# Shaping a minibinder against eIF4E

The target is the 25 kDa subunit of eIF-4F from a bilaterian animal, better known as eIF4E, the protein that recognizes the messenger RNA cap. The site centers on an exposed beta strand, flanked by helices and by loops rich in lysine and arginine. An 81-residue minibinder pairs its second strand with that edge.

Target sequence: MRENEPLSANILALPLYNHIEPASKLKVGCDYSMFKSGIKPMWEDEHNCRGGRWLINLNKQQRSIELDGFWMEVLMLLIGEAFEEHSDEVCGAVVNVRSKGDKIGVWTADAKKSDSIMKIGQTLKERLNIPRLTNIGFQAHTDTMVKSGSTAKNRYTV

Starting binder sequence: MSEDIYKVKIDKKKGYKKLPGFPLYIDEEDLDDYPDDFNVSLKILLNGFALYKVVPVKNYDETAKSLKKKGIKFSIHDFNQ

Predicted starting complex, target first:
């Protein structure tokens, strides 16, 4: 019953996005997640549990302006393996639509691989055109298990 | 492998979530966005990747109808086991 559809960057970018709701139109509390086959979108998965995420926080005004562009670019970076030798460290990405501000997380496999993490974060910041003075942070999943949520300690920033 | 039945229980009394309140990043500031009901996940299979749409249970029928109308294949995925 379940069958993977053939993927190419052109096919995913055009027809699928014409047929699914953009992230900015999701109801509050909803998510999209895109993960490599074989990786569950849960931090407990064996590919995720030692890793973490680059977290991009958006304010309410950005939902109608930037959220869909940011999410599309993140998906294209994942599918296109735009992180070169560091692409094997990327597990997936999540967009959260929330009343107090939306979030995009890019999940990587091993929070100890600082070189890969930093390169991935720098690529994200450049490709999303995030201003140089706006920092984004990387949080290990184990640090976010504490009740700090989005205020969990950043192990890396770019 | 995944069951077609899915519910993700959210334990608001413990704040940030323990499994089965996954996804991991229901941050404490966002708990009010979730009623006491369960969330559900609709898995849309893509070659090499899987896209998941996570919605409250009460929105499942509307979401499923919309995806079916657009000819988008999906399955219900249970993140609990």
């Amino acid at each position: 019953m379940r069958e993977n559809e053939p993927l190419s960057a052109n096919i995913l970018a055009l027809p699928l996005y014409n047929h699914i709701e953009p992230a900015s139109k999701l109801k509050v509390g909803c998510d999209y997640s895109m993960f490599k086959s074989g990786i569950k979108p849960m931090w407990e998965d064996e590919h995720n549990c030692r890793g973490g995420r680059w977290l991009i926080n958006l304010n309410k005004q950005q939902r109608s302006i930037e959220l869909d562009g940011f999410w599309m670019e993140v998906l294209m970076l994942l599918i296109g393996e735009a992180f070169e030798e560091h692409s094997d460290e990327v597990c997936g990405a999540v967009v959260n639509v929330r009343s107090k501000g939306d979030k995009i997380g890019v999940w990587t496999a091993d929070a100890k691989k600082s070189d890969s993490i930093m390169k991935i974060g720098q690529t994200l910041k450049e490709r999303l055109n995030i201003p140089r003075l706006t920092n984004i942070g990387f949080q290990a999943h184990t640090d976010t298990m504490v009740k700090s949520g989005s205020t969990a300690k950043n192990r890396y920033t770019v | 492998m995944s069951e077609d039945i899915y519910k993700v229980k959210i334990d608001k009394k413990k704040g940030y979530k323990k499994l089965p309140g996954f996804p991991l990043y229901i941050d404490e500031e966002d708990l009010d966005d979730y009623p006491d009901d369960f969330n559900v996940s609709l898995k849309i299979l893509l070659n090499g990747f899987a896209l998941y749409k996570v919605v409250p249970v009460k929105n499942y029928d509307e979401t499923a109808k919309s995806l079916k109308k657009k000819g988008i294949k999906f399955s219900i995925h249970d993140f609990n086991q």

All structures and binding outcomes here are computed, not measured. Each round alters the incumbent, the best design so far, and is compared with it.

## The acidic patch and the paired strand

What happens when the binder takes D27E, F49L and K53L together? D27 forms a salt bridge with target K103, F49 rests against target M34, F35, K36, L78 and I79, and K53 pairs with target E21 while touching L26 and Y32. The combination is predicted to be neutral and is set aside. E27 reaches target R53 as well as K103, L49 loses F35 and L78, and binder K70 takes over the bridge to E21. Gains and losses may cancel.

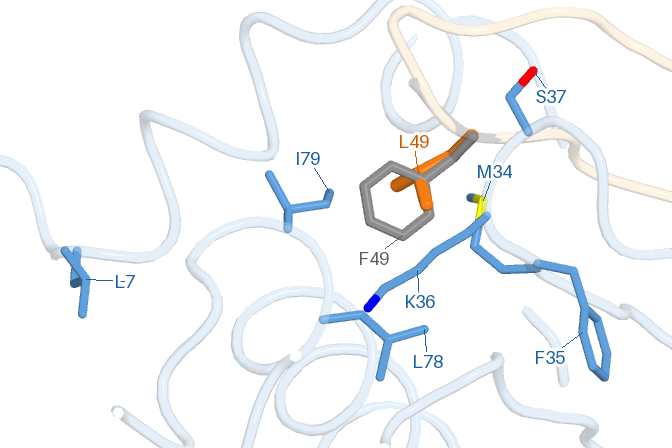
F49L, with the old side chain gray, the new one orange and target residues, including M34, F35 and I79, blue. The close-ups each come from a single predicted structure, whose polar contacts are dashed; only those that persist from model to model count as bonds in the text.

Does binder D27, which pairs with target K103 and touches G149, tolerate D27N? Predicted affinity falls, so aspartate stays. The variant cannot be placed reliably on the target, leaving its contacts unknown. Asparagine has a similar shape but no charge, which suggests that the charge matters.

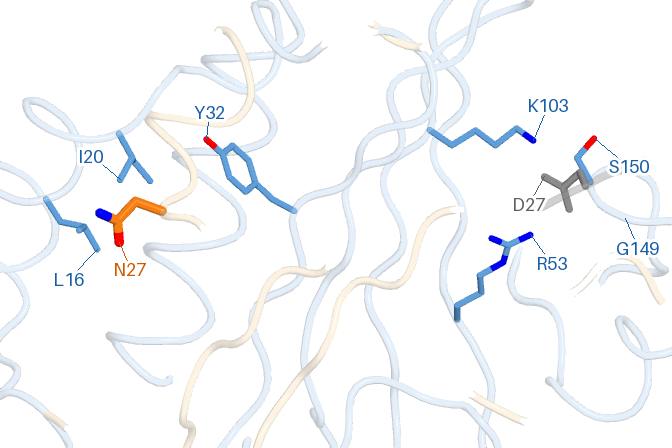
D27N, overlaid on the earlier design's pose, near target R53, K103 and G149.

What does K53L do alone, replacing the binder lysine that bridges to target E21 and lies against L26 and Y32? The variant ranks higher and becomes the incumbent. Leucine gives up the salt bridge but keeps both packing partners, while binder D33 gains contact with target R98, and binder L46 with target M34. A nonpolar side chain probably suits these hydrophobic neighbors, and the other changes in the first round may have masked its benefit.

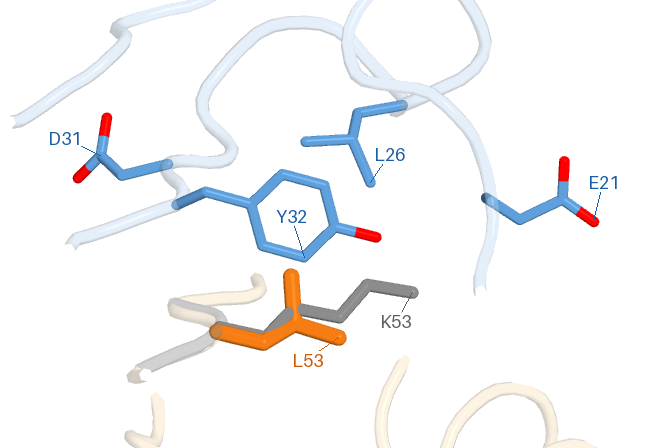
K53L beside target E21, L26 and Y32.

How does L53M compare, putting a more flexible chain where the binder's leucine meets target L26 and Y32? Predicted affinity holds about level, and leucine remains. Methionine touches only Y32, so contact with L26 seems dispensable.

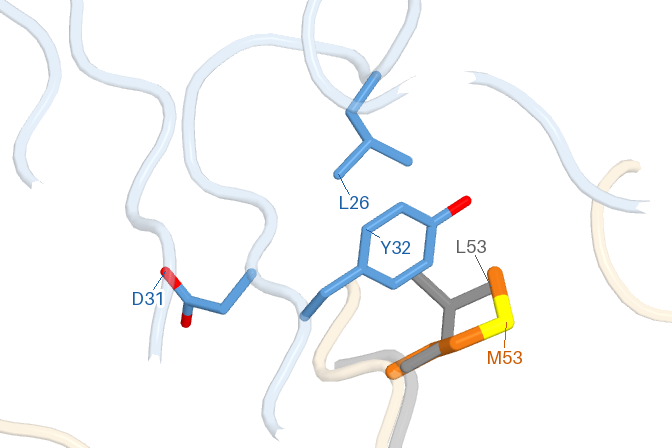
L53M with target L26, D31 and Y32.

What follows from Y25F, Y52F and N59D in the binder? Y25 touches target R53, W107 and T144, Y52 lies against target S33 and P41, and N59 meets target K27. The set ranks about the same and is not kept. F25 trades R53 for target W43 and H141, F52 preserves its contacts, and D59 adds a salt bridge to K27. Neither tyrosine hydroxyl looks essential, though opposing effects could be hidden.

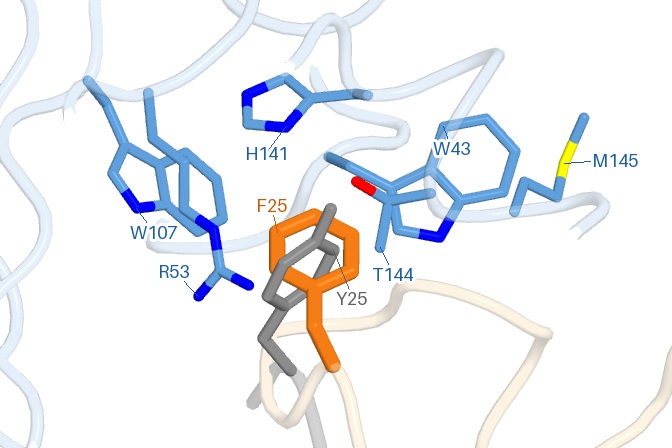
Y25F among target W43, R53, W107, H141 and T144.

Can leucine stand in for binder D30, which forms salt bridges from the first helix to target R98 and K103? D30L is predicted to destabilize the complex and is dropped. Leucine still touches R98, but both bridges vanish, as do the contacts of binder D33 and Y34 with R98. The aspartate probably both attracts that arginine and positions it for its neighbors.

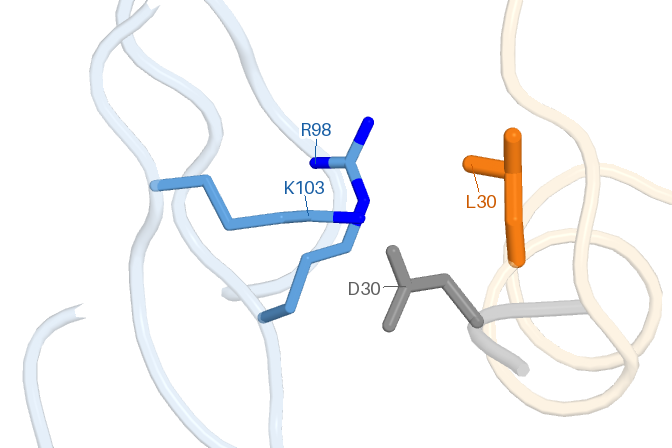
D30L facing target R98 and K103.

What about L51M, at a binder strand position that contacts target Y32 and M34? The change is predicted to be neutral, and the incumbent stands. Methionine keeps M34 and exchanges Y32 for target I20, while binder Y52 loses its packing against target S33. One hydrophobic arrangement appears roughly as good as the other.

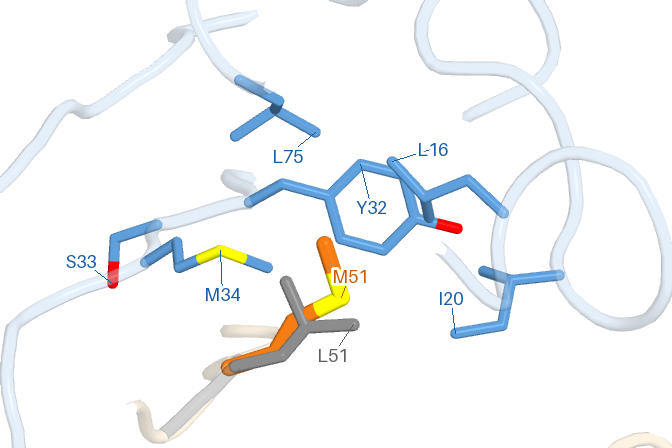
L51M near target I20, Y32 and M34.

## The second helix and the strand's surroundings

How does the binder respond to N59Y, where an asparagine in its second helix touches target K27? Predicted affinity rises sharply, making this the incumbent. Tyrosine contacts the same lysine, binder P56 gains target G29, and binder D33 loses target R98. The ring may give the lysine's hydrocarbon stem a broader surface to lie on, but the contacts alone do not explain so large an effect.

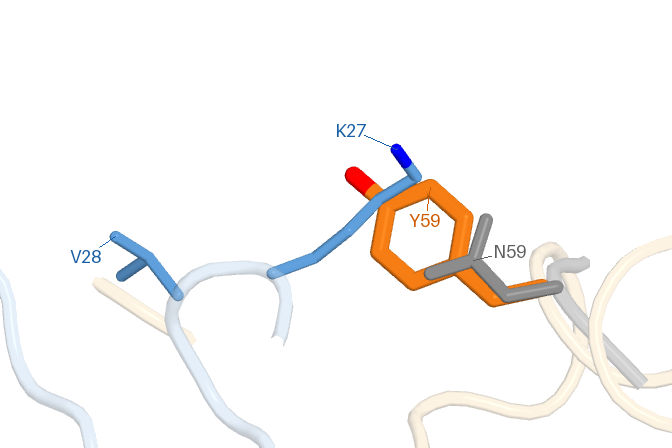
N59Y beside target K27 and V28.

What comes of adding three charges to the binder through S2E, P23D and L53R? S2 has no lasting target contact, P23 grazes target D31 and P41, and L53 sits against target L26 and Y32. The result is a much poorer predicted binder and is discarded. E2 still has no steady partner, D23 touches target M42 near the like-charged E44, and R53 keeps its packing and bridges to target E21. Repulsion at position 23 or renewed charge at position 53 could be responsible, but neither is isolated.

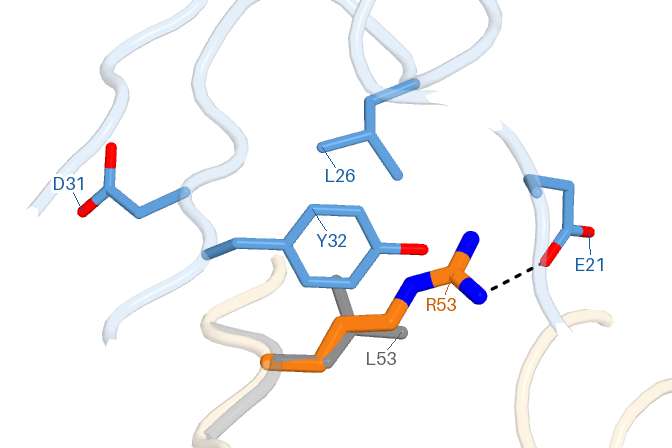
L53R with target E21, L26 and Y32.

Does F79I matter, given that the binder's ring lies on target P41 and M42? The ranking hardly moves, and phenylalanine stays. Isoleucine retains only M42, while binder H77 picks up P41, possibly compensating.

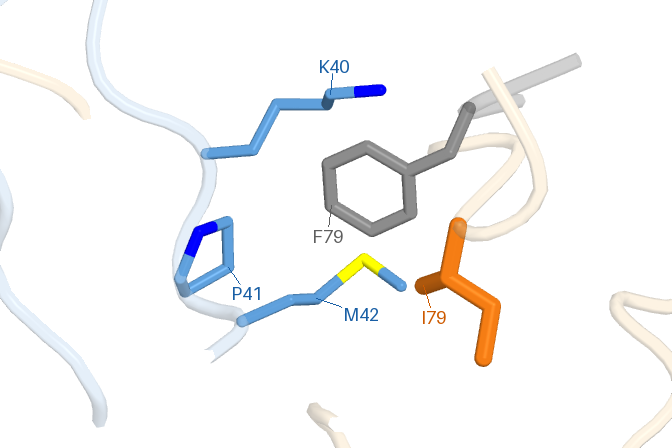
F79I next to target K40, P41 and M42.

How do Y25F, L51R and Y59N fare together? In the incumbent, Y25 touches target W107 and T144 and hydrogen-bonds to H141, L51 contacts target Y32 and M34, and Y59 meets target K27. The trio is predicted to be strongly deleterious and is rejected. No dependable bound arrangement emerges. Undoing N59Y likely costs something, and arginine may be ill suited to the hydrophobic surroundings of position 51, but their shares are unknown.

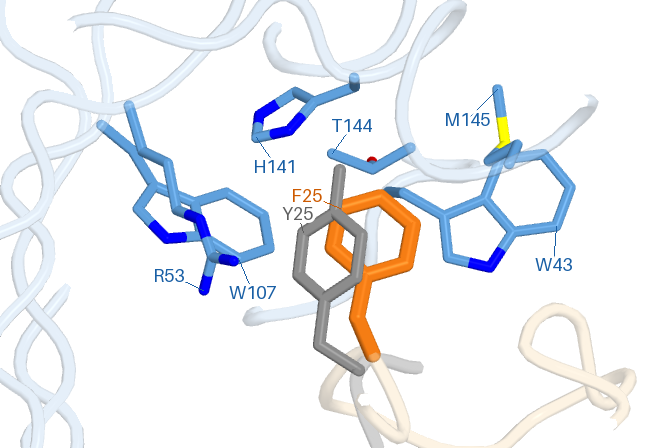
Y25F with target W107, H141 and T144.

What does A50W do where the binder's alanine makes a backbone hydrogen bond with target F35? Predicted affinity falls steeply, so alanine is retained. Tryptophan only brushes target S33, M34 and F35, and the backbone bond is gone. Binder G48 and F49 each lose a hydrogen bond to target S37, and F49 loses contact with F35. The bulky ring probably pries this end of the paired strands apart.

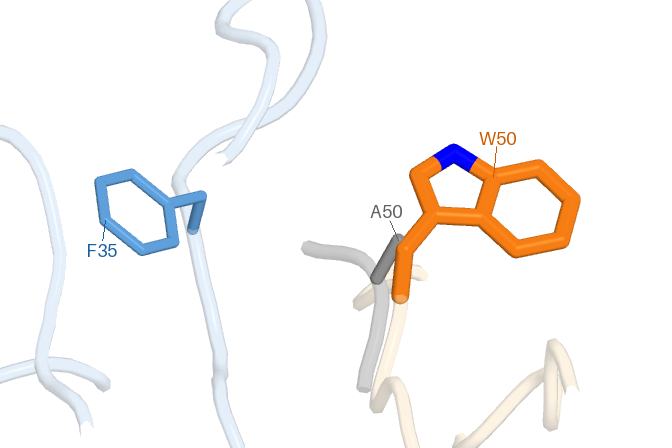
A50W beside target F35.

## The strand and its outlying loops

Where do F22Y, L53I and V54T leave the binder? F22 skims target M42, L53 touches target L26 and Y32, and V54 packs against target D31 and bonds to its backbone. Together they are predicted to stabilize the complex, and all three enter the incumbent. Y22 has no persistent contact, I53 keeps only Y32, and T54 preserves both interactions with D31. The contacts do not explain the gain. Isoleucine's preference for strands might help, as might a polar threonine beside D31, but no single change can be credited.

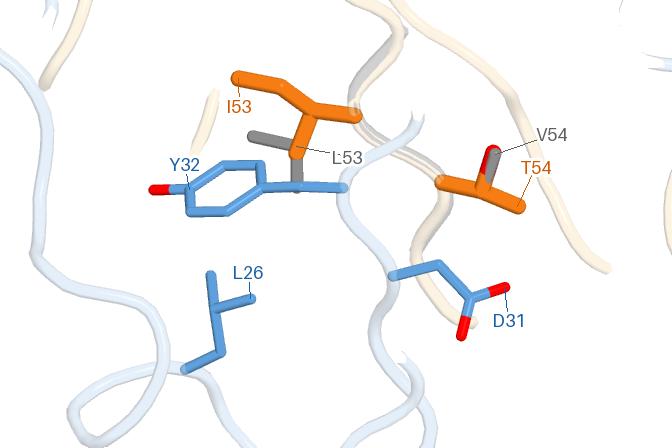
V54T and L53I near target L26, D31 and Y32.

Is anything altered by Q81E, at the binder terminus whose backbone hydrogen-bonds to target K40? Predicted affinity is essentially unchanged, and glutamine stays. The bond persists, presumably because it does not involve the binder's side chain.

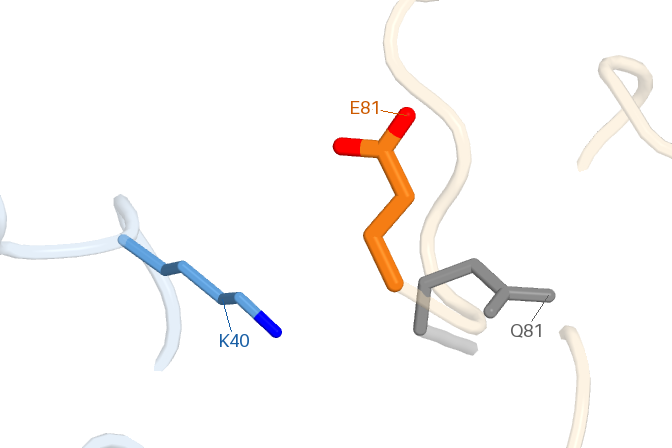
Q81E next to target K40.

What is the joint effect of Y16R, Y25F and F49I? Both binder tyrosines now touch target W43, while F49 spans target M34, F35, K36, L78 and I79. This variant ranks lower and is not carried forward. R16 only grazes target M145, whereas F25 keeps W43 and adds target H141, T144 and M145. I49 retains its backbone bond to target S37 but packs against M34 alone, and binder L46 and L51 lose target M34 and Y32, respectively. Thinner hydrophobic packing is a plausible cause, although losing Y16 may also count.

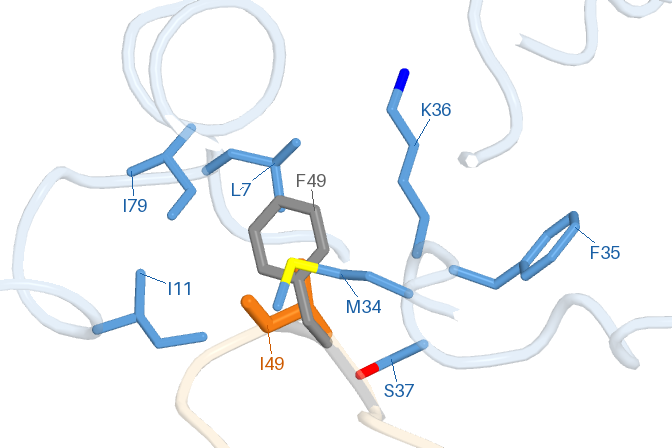
F49I among target M34, F35, K36 and I79.

How does F79K fare, placing a charge where the binder's ring covers target P41 and M42? It is predicted to be neutral, leaving the incumbent in place. Lysine loses P41, keeps M42 and makes a backbone hydrogen bond to target K40. As with isoleucine, the ring appears optional.

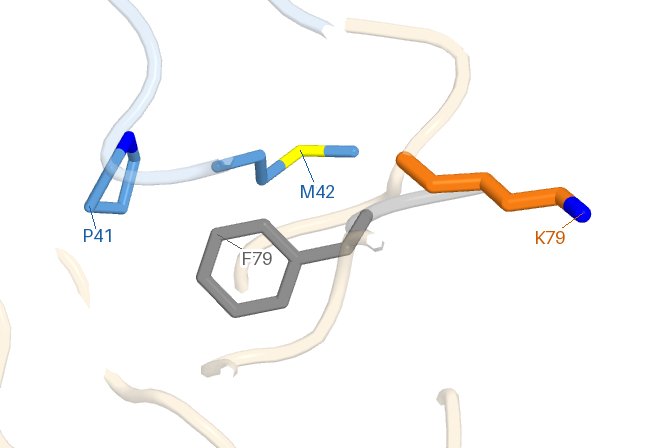
F79K beside target P41 and M42.

## What the target wants from a binder

The best design overall carries F22Y, K53I, V54T and N59Y, and is a far better predicted binder than the start, with a confidently modelled interface.

Its sequence: MSEDIYKVKIDKKKGYKKLPGYPLYIDEEDLDDYPDDFNVSLKILLNGFALYITVPVKYYDETAKSLKKKGIKFSIHDFNQ

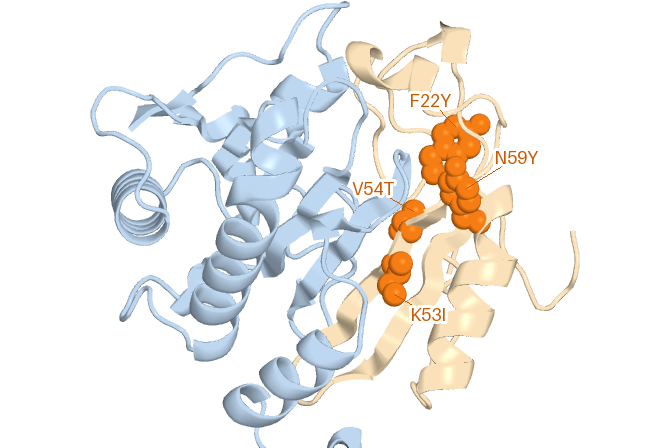
The whole final complex, with the target pale blue, the binder pale orange and side chains that differ from the start as orange spheres.

The predictions favor a binder strand whose positions 48, 50, 52 and 54 bond to the backbones of target S37, F35, S33 and D31, with a small residue at 50. Between these, they favor hydrophobic side chains: leucine or methionine at 51, and leucine, methionine or isoleucine at 53. Phenylalanine gives the broadest packing at 49, although its replacements, like isoleucine at 53, appear only alongside other changes.

Beside the strand, they favor tyrosine at binder position 59 against target K27, and acidic residues at 27 and 30 facing the target's basic patch around R98 and K103. Binder positions 79 and 81 look permissive. The predictions argue against neutralizing either acid or crowding position 50 and, less certainly, against positive charge at 51 or 53 and negative charge near target E44.